User: The target is ornithine carbamoyltransferase from Variovorax: MRCKTFTLAMPLRTASPNLCAHLPLSPAESTALAALARRLRQLAQAGALPPLLRGRNIGLLRGSHDGEAPALLVQAARELGAQVATLRWHLSAASAPGEVQHTGRMLGRLYDALVCQGMSPAQVREVGLAAGIPVFDDIAADNHPSARLADALGGEAPPAGNRFFVLQALLVDGLS

The starting nanobody, numbered sequentially along its chain, is: EVQLVESGGGLVQAGGSLRLSCVASGITVGSSIMAWYRQPPGNERDWVATIMGEHPSYADSVKGRFTVSRDNAKNTLYLQMNSLEPEDTATYYCWDLYKGIWGQGTLVTVSS

Predicted starting complex, target first:
Amino acid sequence: MRCKTFTLAMPLRTASPNLCAHLPLSPAESTALAALARRLRQLAQAGALPPLLRGRNIGLLRGSHDGEAPALLVQAARELGAQVATLRWHLSAASAPGEVQHTGRMLGRLYDALVCQGMSPAQVREVGLAAGIPVFDDIAADNHPSARLADALGGEAPPAGNRFFVLQALLVDGLS
Amino acid sequence: EVQLVESGGGLVQAGGSLRLSCVASGITVGSSIMAWYRQPPGNERDWVATIMGEHPSYADSVKGRFTVSRDNAKNTLYLQMNSLEPEDTATYYCWDLYKGIWGQGTLVTVSS
């Protein structure tokens, strides 16, 4: 999967951000994500899905542009056993120098992953580099490339129910 | 073909320890999401422990007594079971999320 963990490295190393948003999914990525989502749905329907994210803490950062709270995302994570904390993100380019870096480092100590909703790509990258943990960018947005996989999963569940399992697949893949 | 083969079960007295092994072929344990389940005699299969990345998790009934781990060089998943109780008596199964594959199981019997 194309999501990568942000990692702080020595000066001679390369840090790769974990950015899953706004990139087109390759056919191989779409197929793999859909297969995982169908597997999670099958196991959940059979009552056989273990709490894959038990003990994980996820910080949901809500920016000024995200509109409504992404309830489906919160539910998807919690059904996998994660704890989700919702935080408003108020920092911008006008913020004091170093404030994003300090806040990002704090988030990296508190959480195993961040989900950013309604934040600019630059802000997501900056907080992700400072935090050094997986960051999911805007995965609950209606225009996220993975949103259309819900229609492609098939089965008898409505698209909103399939979207739930696509979100779970993104979280599992990015945190594995 | 994907195959999971459990071993290390046996008879042990209460308070004792065992280490179960699950040797995998056809998948890479280090990049897989894997779990241990157990089936007590006459009962349904229960979740015991999961390892996902570097993050283990445990059922409440075994937390603090059992440790899941892996050895990537041997492509093997382990379950270290300490402070065993008669209620831990079960057939233990290794499981892979992505393929949905089970091993054949290894029997653990804990005597009082």

Model: All structures and binding outcomes here are computed predictions, not measurements.

User: In the model, does L97Y tighten or loosen the complex?

Model: It loosens the modelled complex, so the starting design stays the baseline. L97, in the binder's CDR3 loop, rests against target L36, while the tyrosine design has no reliable placement. This leucine-rich patch may poorly accommodate a larger ring with a polar tip.

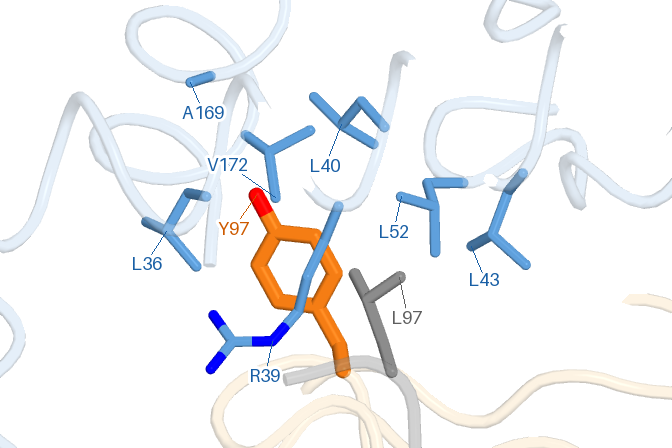
L97Y near target L36, R39 and L52, with the old side chain gray, the new one orange and target residues blue. These views use one predicted model apiece and draw its polar contacts as dashes; the text follows the consensus of the predictions, so the two can differ.

User: Does Y58R/K99P retain less affinity than the baseline?

Model: Yes, it is predicted to retain less. Binder Y58 in CDR2 and K99 in CDR3 make backbone hydrogen bonds to target R54 and R39, respectively. The new design's contacts are uncertain. Proline could disturb the backbone, but neither swap can be blamed alone.

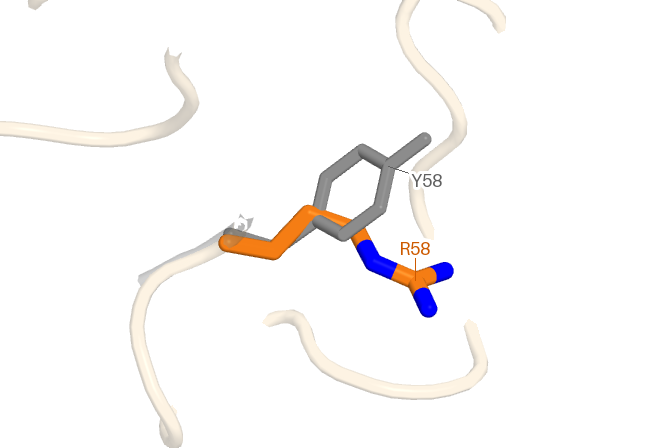
Y58R, with no target residue close enough to draw.

User: Is G53F a stronger binder, a weaker binder or no change?

Model: A much weaker binder, by prediction. G53 in CDR2 just grazes target S176, and with phenylalanine the model cannot settle on an arrangement. The loop may need glycine's small size or backbone freedom.

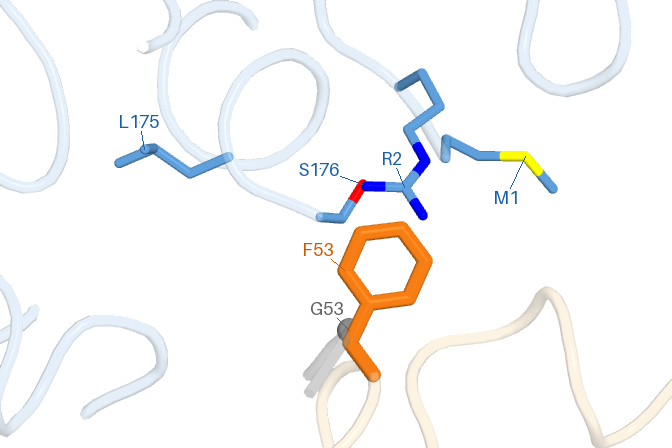
G53F near target M1, R2, L175 and S176.

User: Suppose S57Y is introduced. What happens to binding?

Model: It is expected to weaken sharply. Binder S57 in CDR2 lightly touches target P51 and R54. The tyrosine design cannot be placed with confidence, perhaps because the ring needs more room than this target loop leaves.

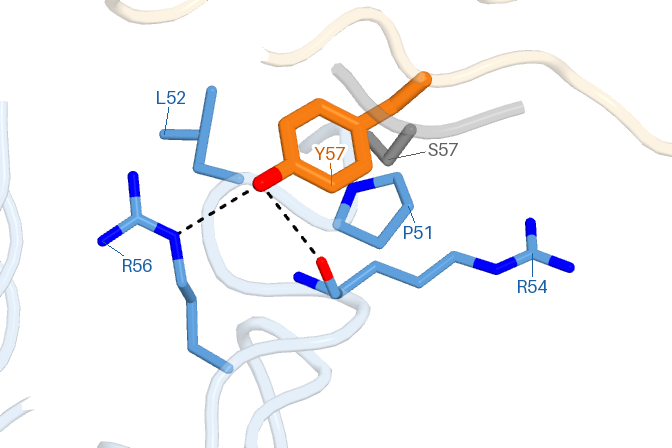
S57Y beside target P51, L52, R54 and R56.

User: Would you tag M52I better, worse or a tie?

Model: Worse, by a large predicted margin. M52 in CDR2 nestles against target L53, V172, L175 and S176 and makes a backbone hydrogen bond to R56. Isoleucine yields no dependable pose. Both are hydrophobic, so methionine's flexible, unbranched shape probably matters.

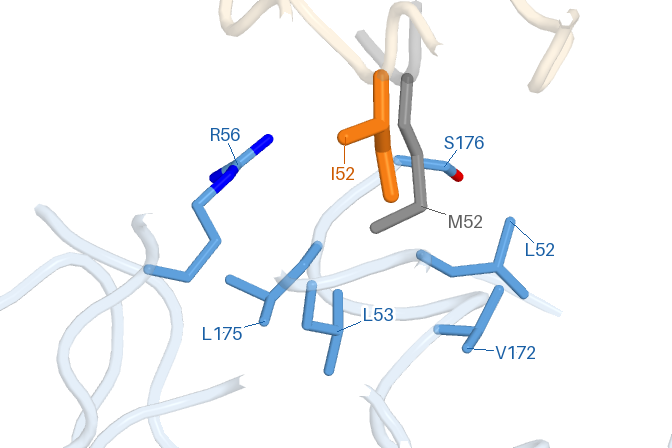
M52I among target L53, V172, L175 and S176.

User: Does G100F make the complex tighter or looser?

Model: Far looser, in the model. G100 in CDR3 skims target R39, and the phenylalanine design's position is unresolved. A ring here may crowd the target helix or distort the binder's loop.

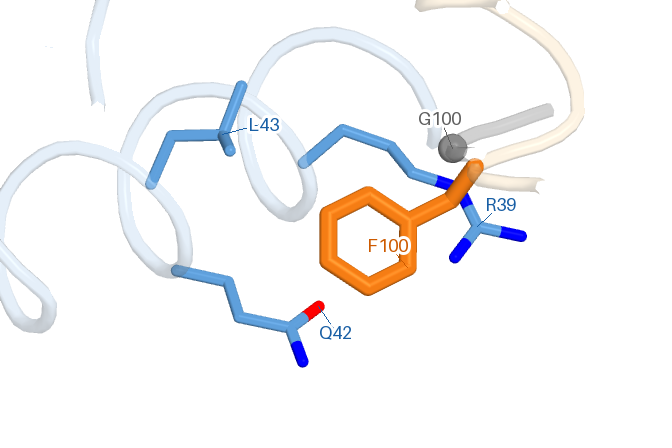
G100F near target R39, Q42 and L43.

User: Does Y98I hold less affinity than the baseline?

Model: No, predicted affinity is about the same, and the baseline stays. Y98 in CDR3 lies against target L36, whereas isoleucine only brushes L36 and R39. Binder L97 gains contact with target L43, while binder M52 loses target L53 and V172. These shifts may offset one another.

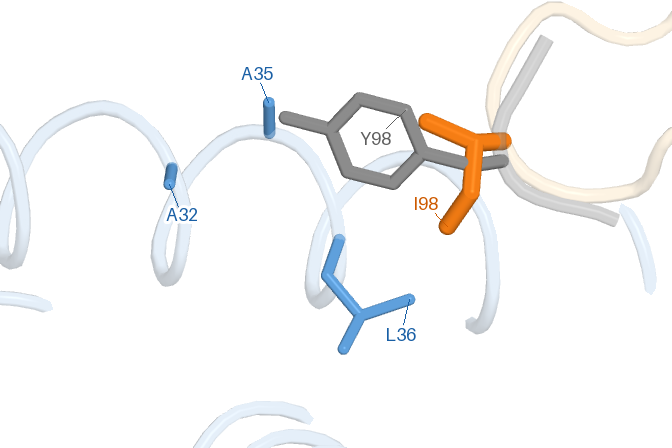
Y98I beside target A32, A35 and L36.

User: Where does Y58W belong: stronger, weaker or no change?

Model: No real change in predicted binding, so Y58 stays. Tryptophan keeps the backbone hydrogen bond to target R54, suggesting that either aromatic residue supports it. Elsewhere, binder Y37 gains packing against target P50, and binder M52 loses its bond to target R56.

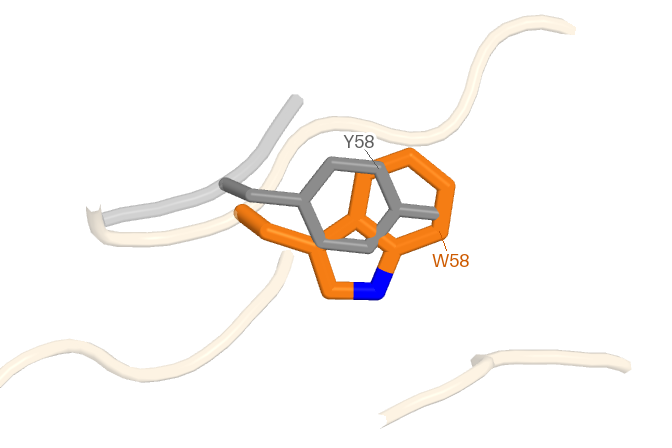
Y58W, with no target residue within drawing range.

User: What happens to binding with T50L/K99Y?

Model: It is predicted to improve greatly, and this design becomes the baseline. In CDR2, T50 hardly reaches target P50 and L52, but leucine packs against both. At binder position 99, the backbone bond to target R39 gives way to a glancing contact. Covering the nonpolar target loop is a plausible source of the gain, though the paired swaps cannot be credited separately.

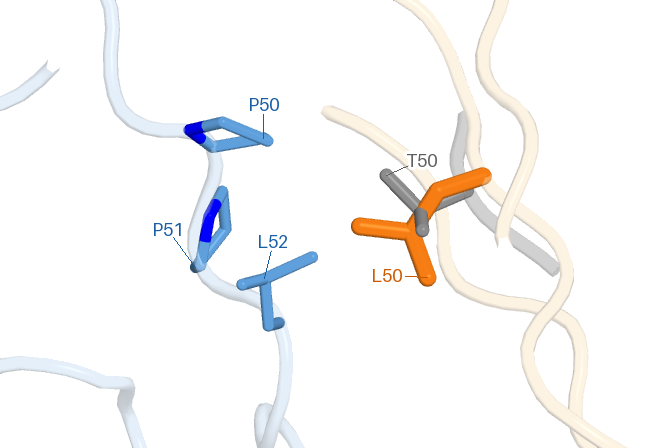
T50L beside target P50, P51 and L52.

User: Is Y99L better, worse or a tie against this baseline?

Model: A predicted tie, so Y99 stays. Leucine restores the backbone bond to target R39, and binder Y98 gains a hydrogen bond to target D173, while binder M52 loses its bond to target R56. An aromatic ring seems unnecessary at position 99.

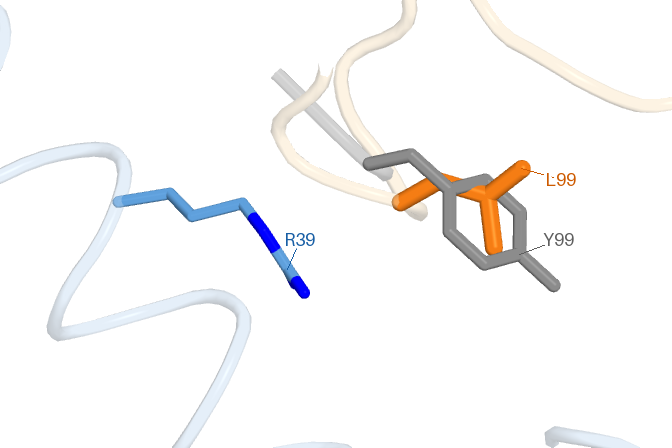
Y99L next to target R39.

User: Does H55M tighten or loosen the complex?

Model: Neither; modelled binding is about the same, and the baseline holds. Both side chains at this CDR2 position lean on target R56. Binder Y98 gains a bond to target D173, while binder W47 and W95 lose packing against target R54 and P50, respectively. Histidine's ring appears dispensable.

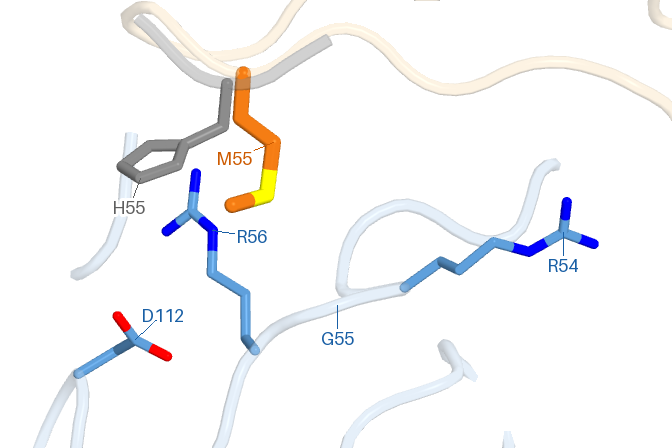
H55M near target R54, G55, R56 and D112.

User: Does W95L retain less affinity than the baseline?

Model: No, it is predicted to hold more, and the swap is carried forward. W95 in CDR3 sits against target L43 and P50, while leucine scarcely meets L43. Binder Y37 gains packing against target A48, and binder Y98 bonds to target D173. However, binder M52 loses target L53 and R56, and binder D60 loses its salt bridge to target R54. A smaller residue may let the nanobody settle differently, but the contacts alone do not explain the gain.

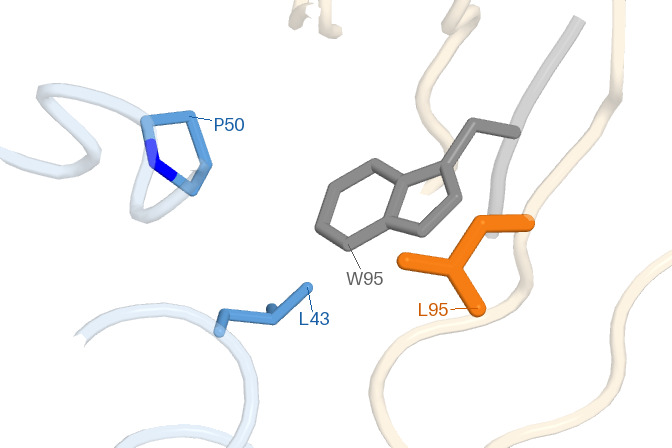
W95L beside target L43 and P50.

User: How does I33Q/Y98E sort: stronger, weaker or no change?

Model: Much weaker, in the prediction. In the baseline, I33 in CDR1 rests on target S176, while binder Y98 hydrogen-bonds to target D173 and S176 and makes a backbone bond to R39. The new design has no trustworthy pose. Glutamate may be repelled by D173, although the polar glutamine could also contribute.

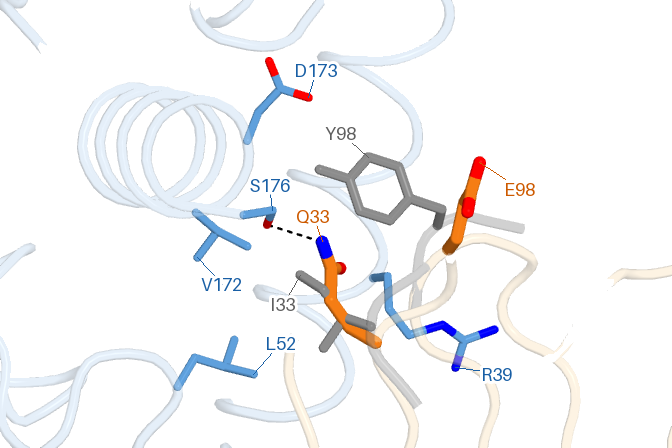
I33Q/Y98E near target R39, L52, D173 and S176.

User: Suppose the binder carries M52E. How does binding respond?

Model: It is expected to weaken greatly. Methionine in this baseline contacts target L52, L175 and S176. Glutamate keeps only S176, adding a hydrogen bond there. Binder I33 and W102 pick up target L52 and L43, respectively, but that apparently cannot offset placing a charge in a largely hydrophobic site.

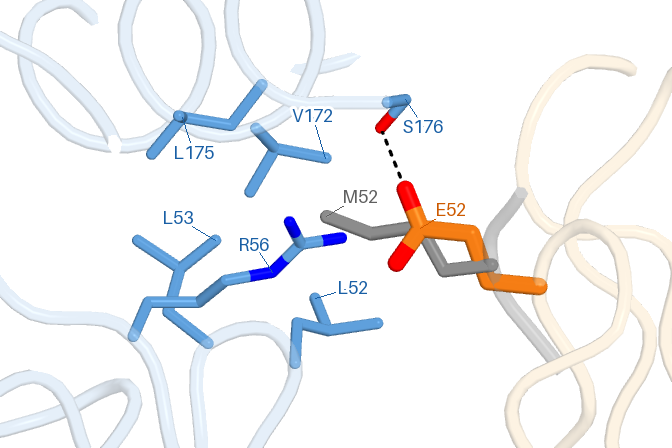
M52E among target L52, V172, L175 and S176.

User: Which tag fits H55S: better, worse or tie?

Model: Better, by prediction, making this the baseline. Serine gives up most of histidine's contact with target R56. Binder S57 gains a hydrogen bond to target R54, and binder L95 and Y98 gain packing against target R39 and A32, respectively. Binder M52 loses target L175, and binder L97 loses target L36 and its backbone bond to R39. The benefit may be indirect, with a small side chain letting neighbouring residues reposition.

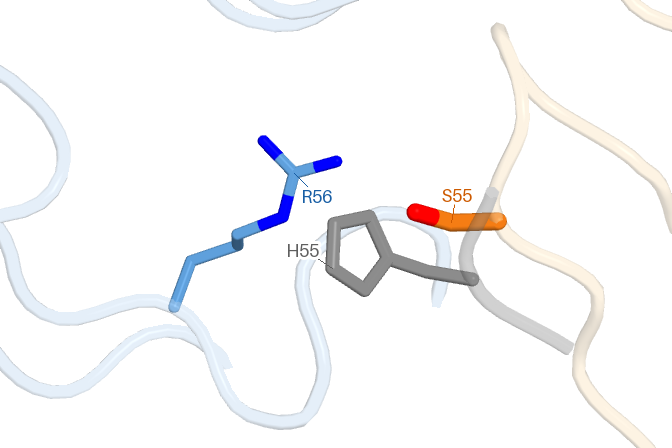
H55S next to target R56.

User: Does G53K/S55T tighten or loosen the complex?

Model: It loosens the modelled complex, so neither swap is kept. Binder G53 and S55 lightly touch target S176 and R56, respectively, but their replacements make no consistent contact, and binder M52 loses target L52. As with G53F, losing glycine may strain CDR2, though threonine's share is unknown.

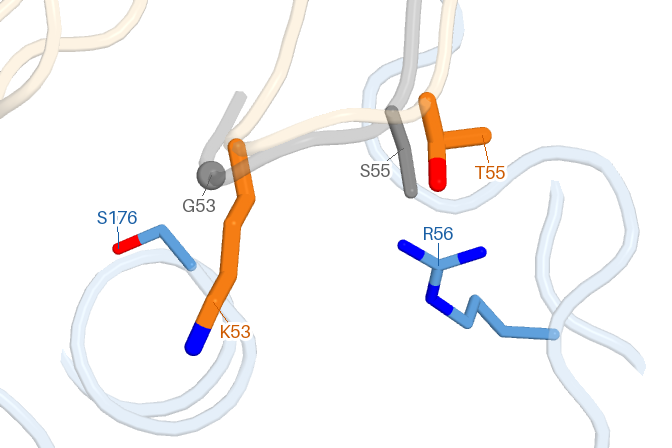
G53K/S55T near target R56 and S176.

User: Which design comes out best overall?

Model: The one carrying T50L/H55S/W95L/K99Y. It has a confidently modelled interface and is predicted to bind far better than the start.

Its sequence is: EVQLVESGGGLVQAGGSLRLSCVASGITVGSSIMAWYRQPPGNERDWVALIMGESPSYADSVKGRFTVSRDNAKNTLYLQMNSLEPEDTATYYCLDLYYGIWGQGTLVTVSS

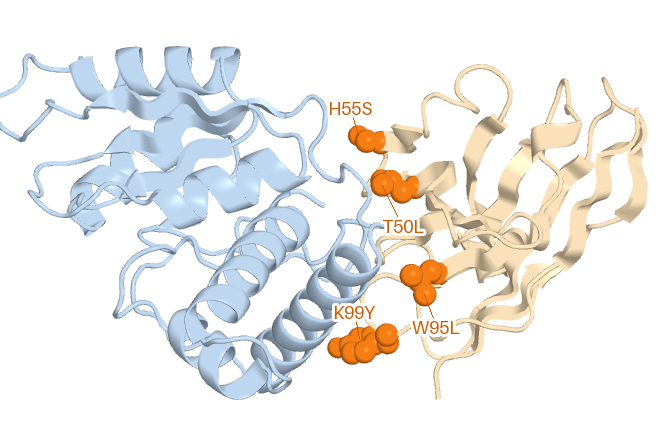
The whole final complex, with the target pale blue, the binder pale orange and the side chains of T50L/H55S/W95L/K99Y as orange spheres.

User: What does this target want from a binder?

Model: The predictions favor hydrophobic cover for the target's P50 to L52 loop, supplied by binder W47, L50 and a flexible M52, with I33 and M52 also meeting target S176. Hydrogen bonds surround this patch, from binder Y37 to target A48 and from binder S57 and the Y58 backbone to target R54.

CDR3 holds the target's helices. Binder L95 and L97 pack against target R39, which also bonds to the binder's G100 backbone. Binder Y98 lies against target A32 and L36 and bonds to D173, and binder Y99 meets target A35, although aliphatic replacements for either tyrosine tie on earlier baselines.

The predictions also favor less bulk at two binder positions: leucine at 95 and serine at 55. They argue against aromatic rings at 53, 57, 97 and 100, and against isoleucine or a negative charge at 52. Proline at 99 and glutamate at 98 are suspect too, though only on the evidence of paired swaps.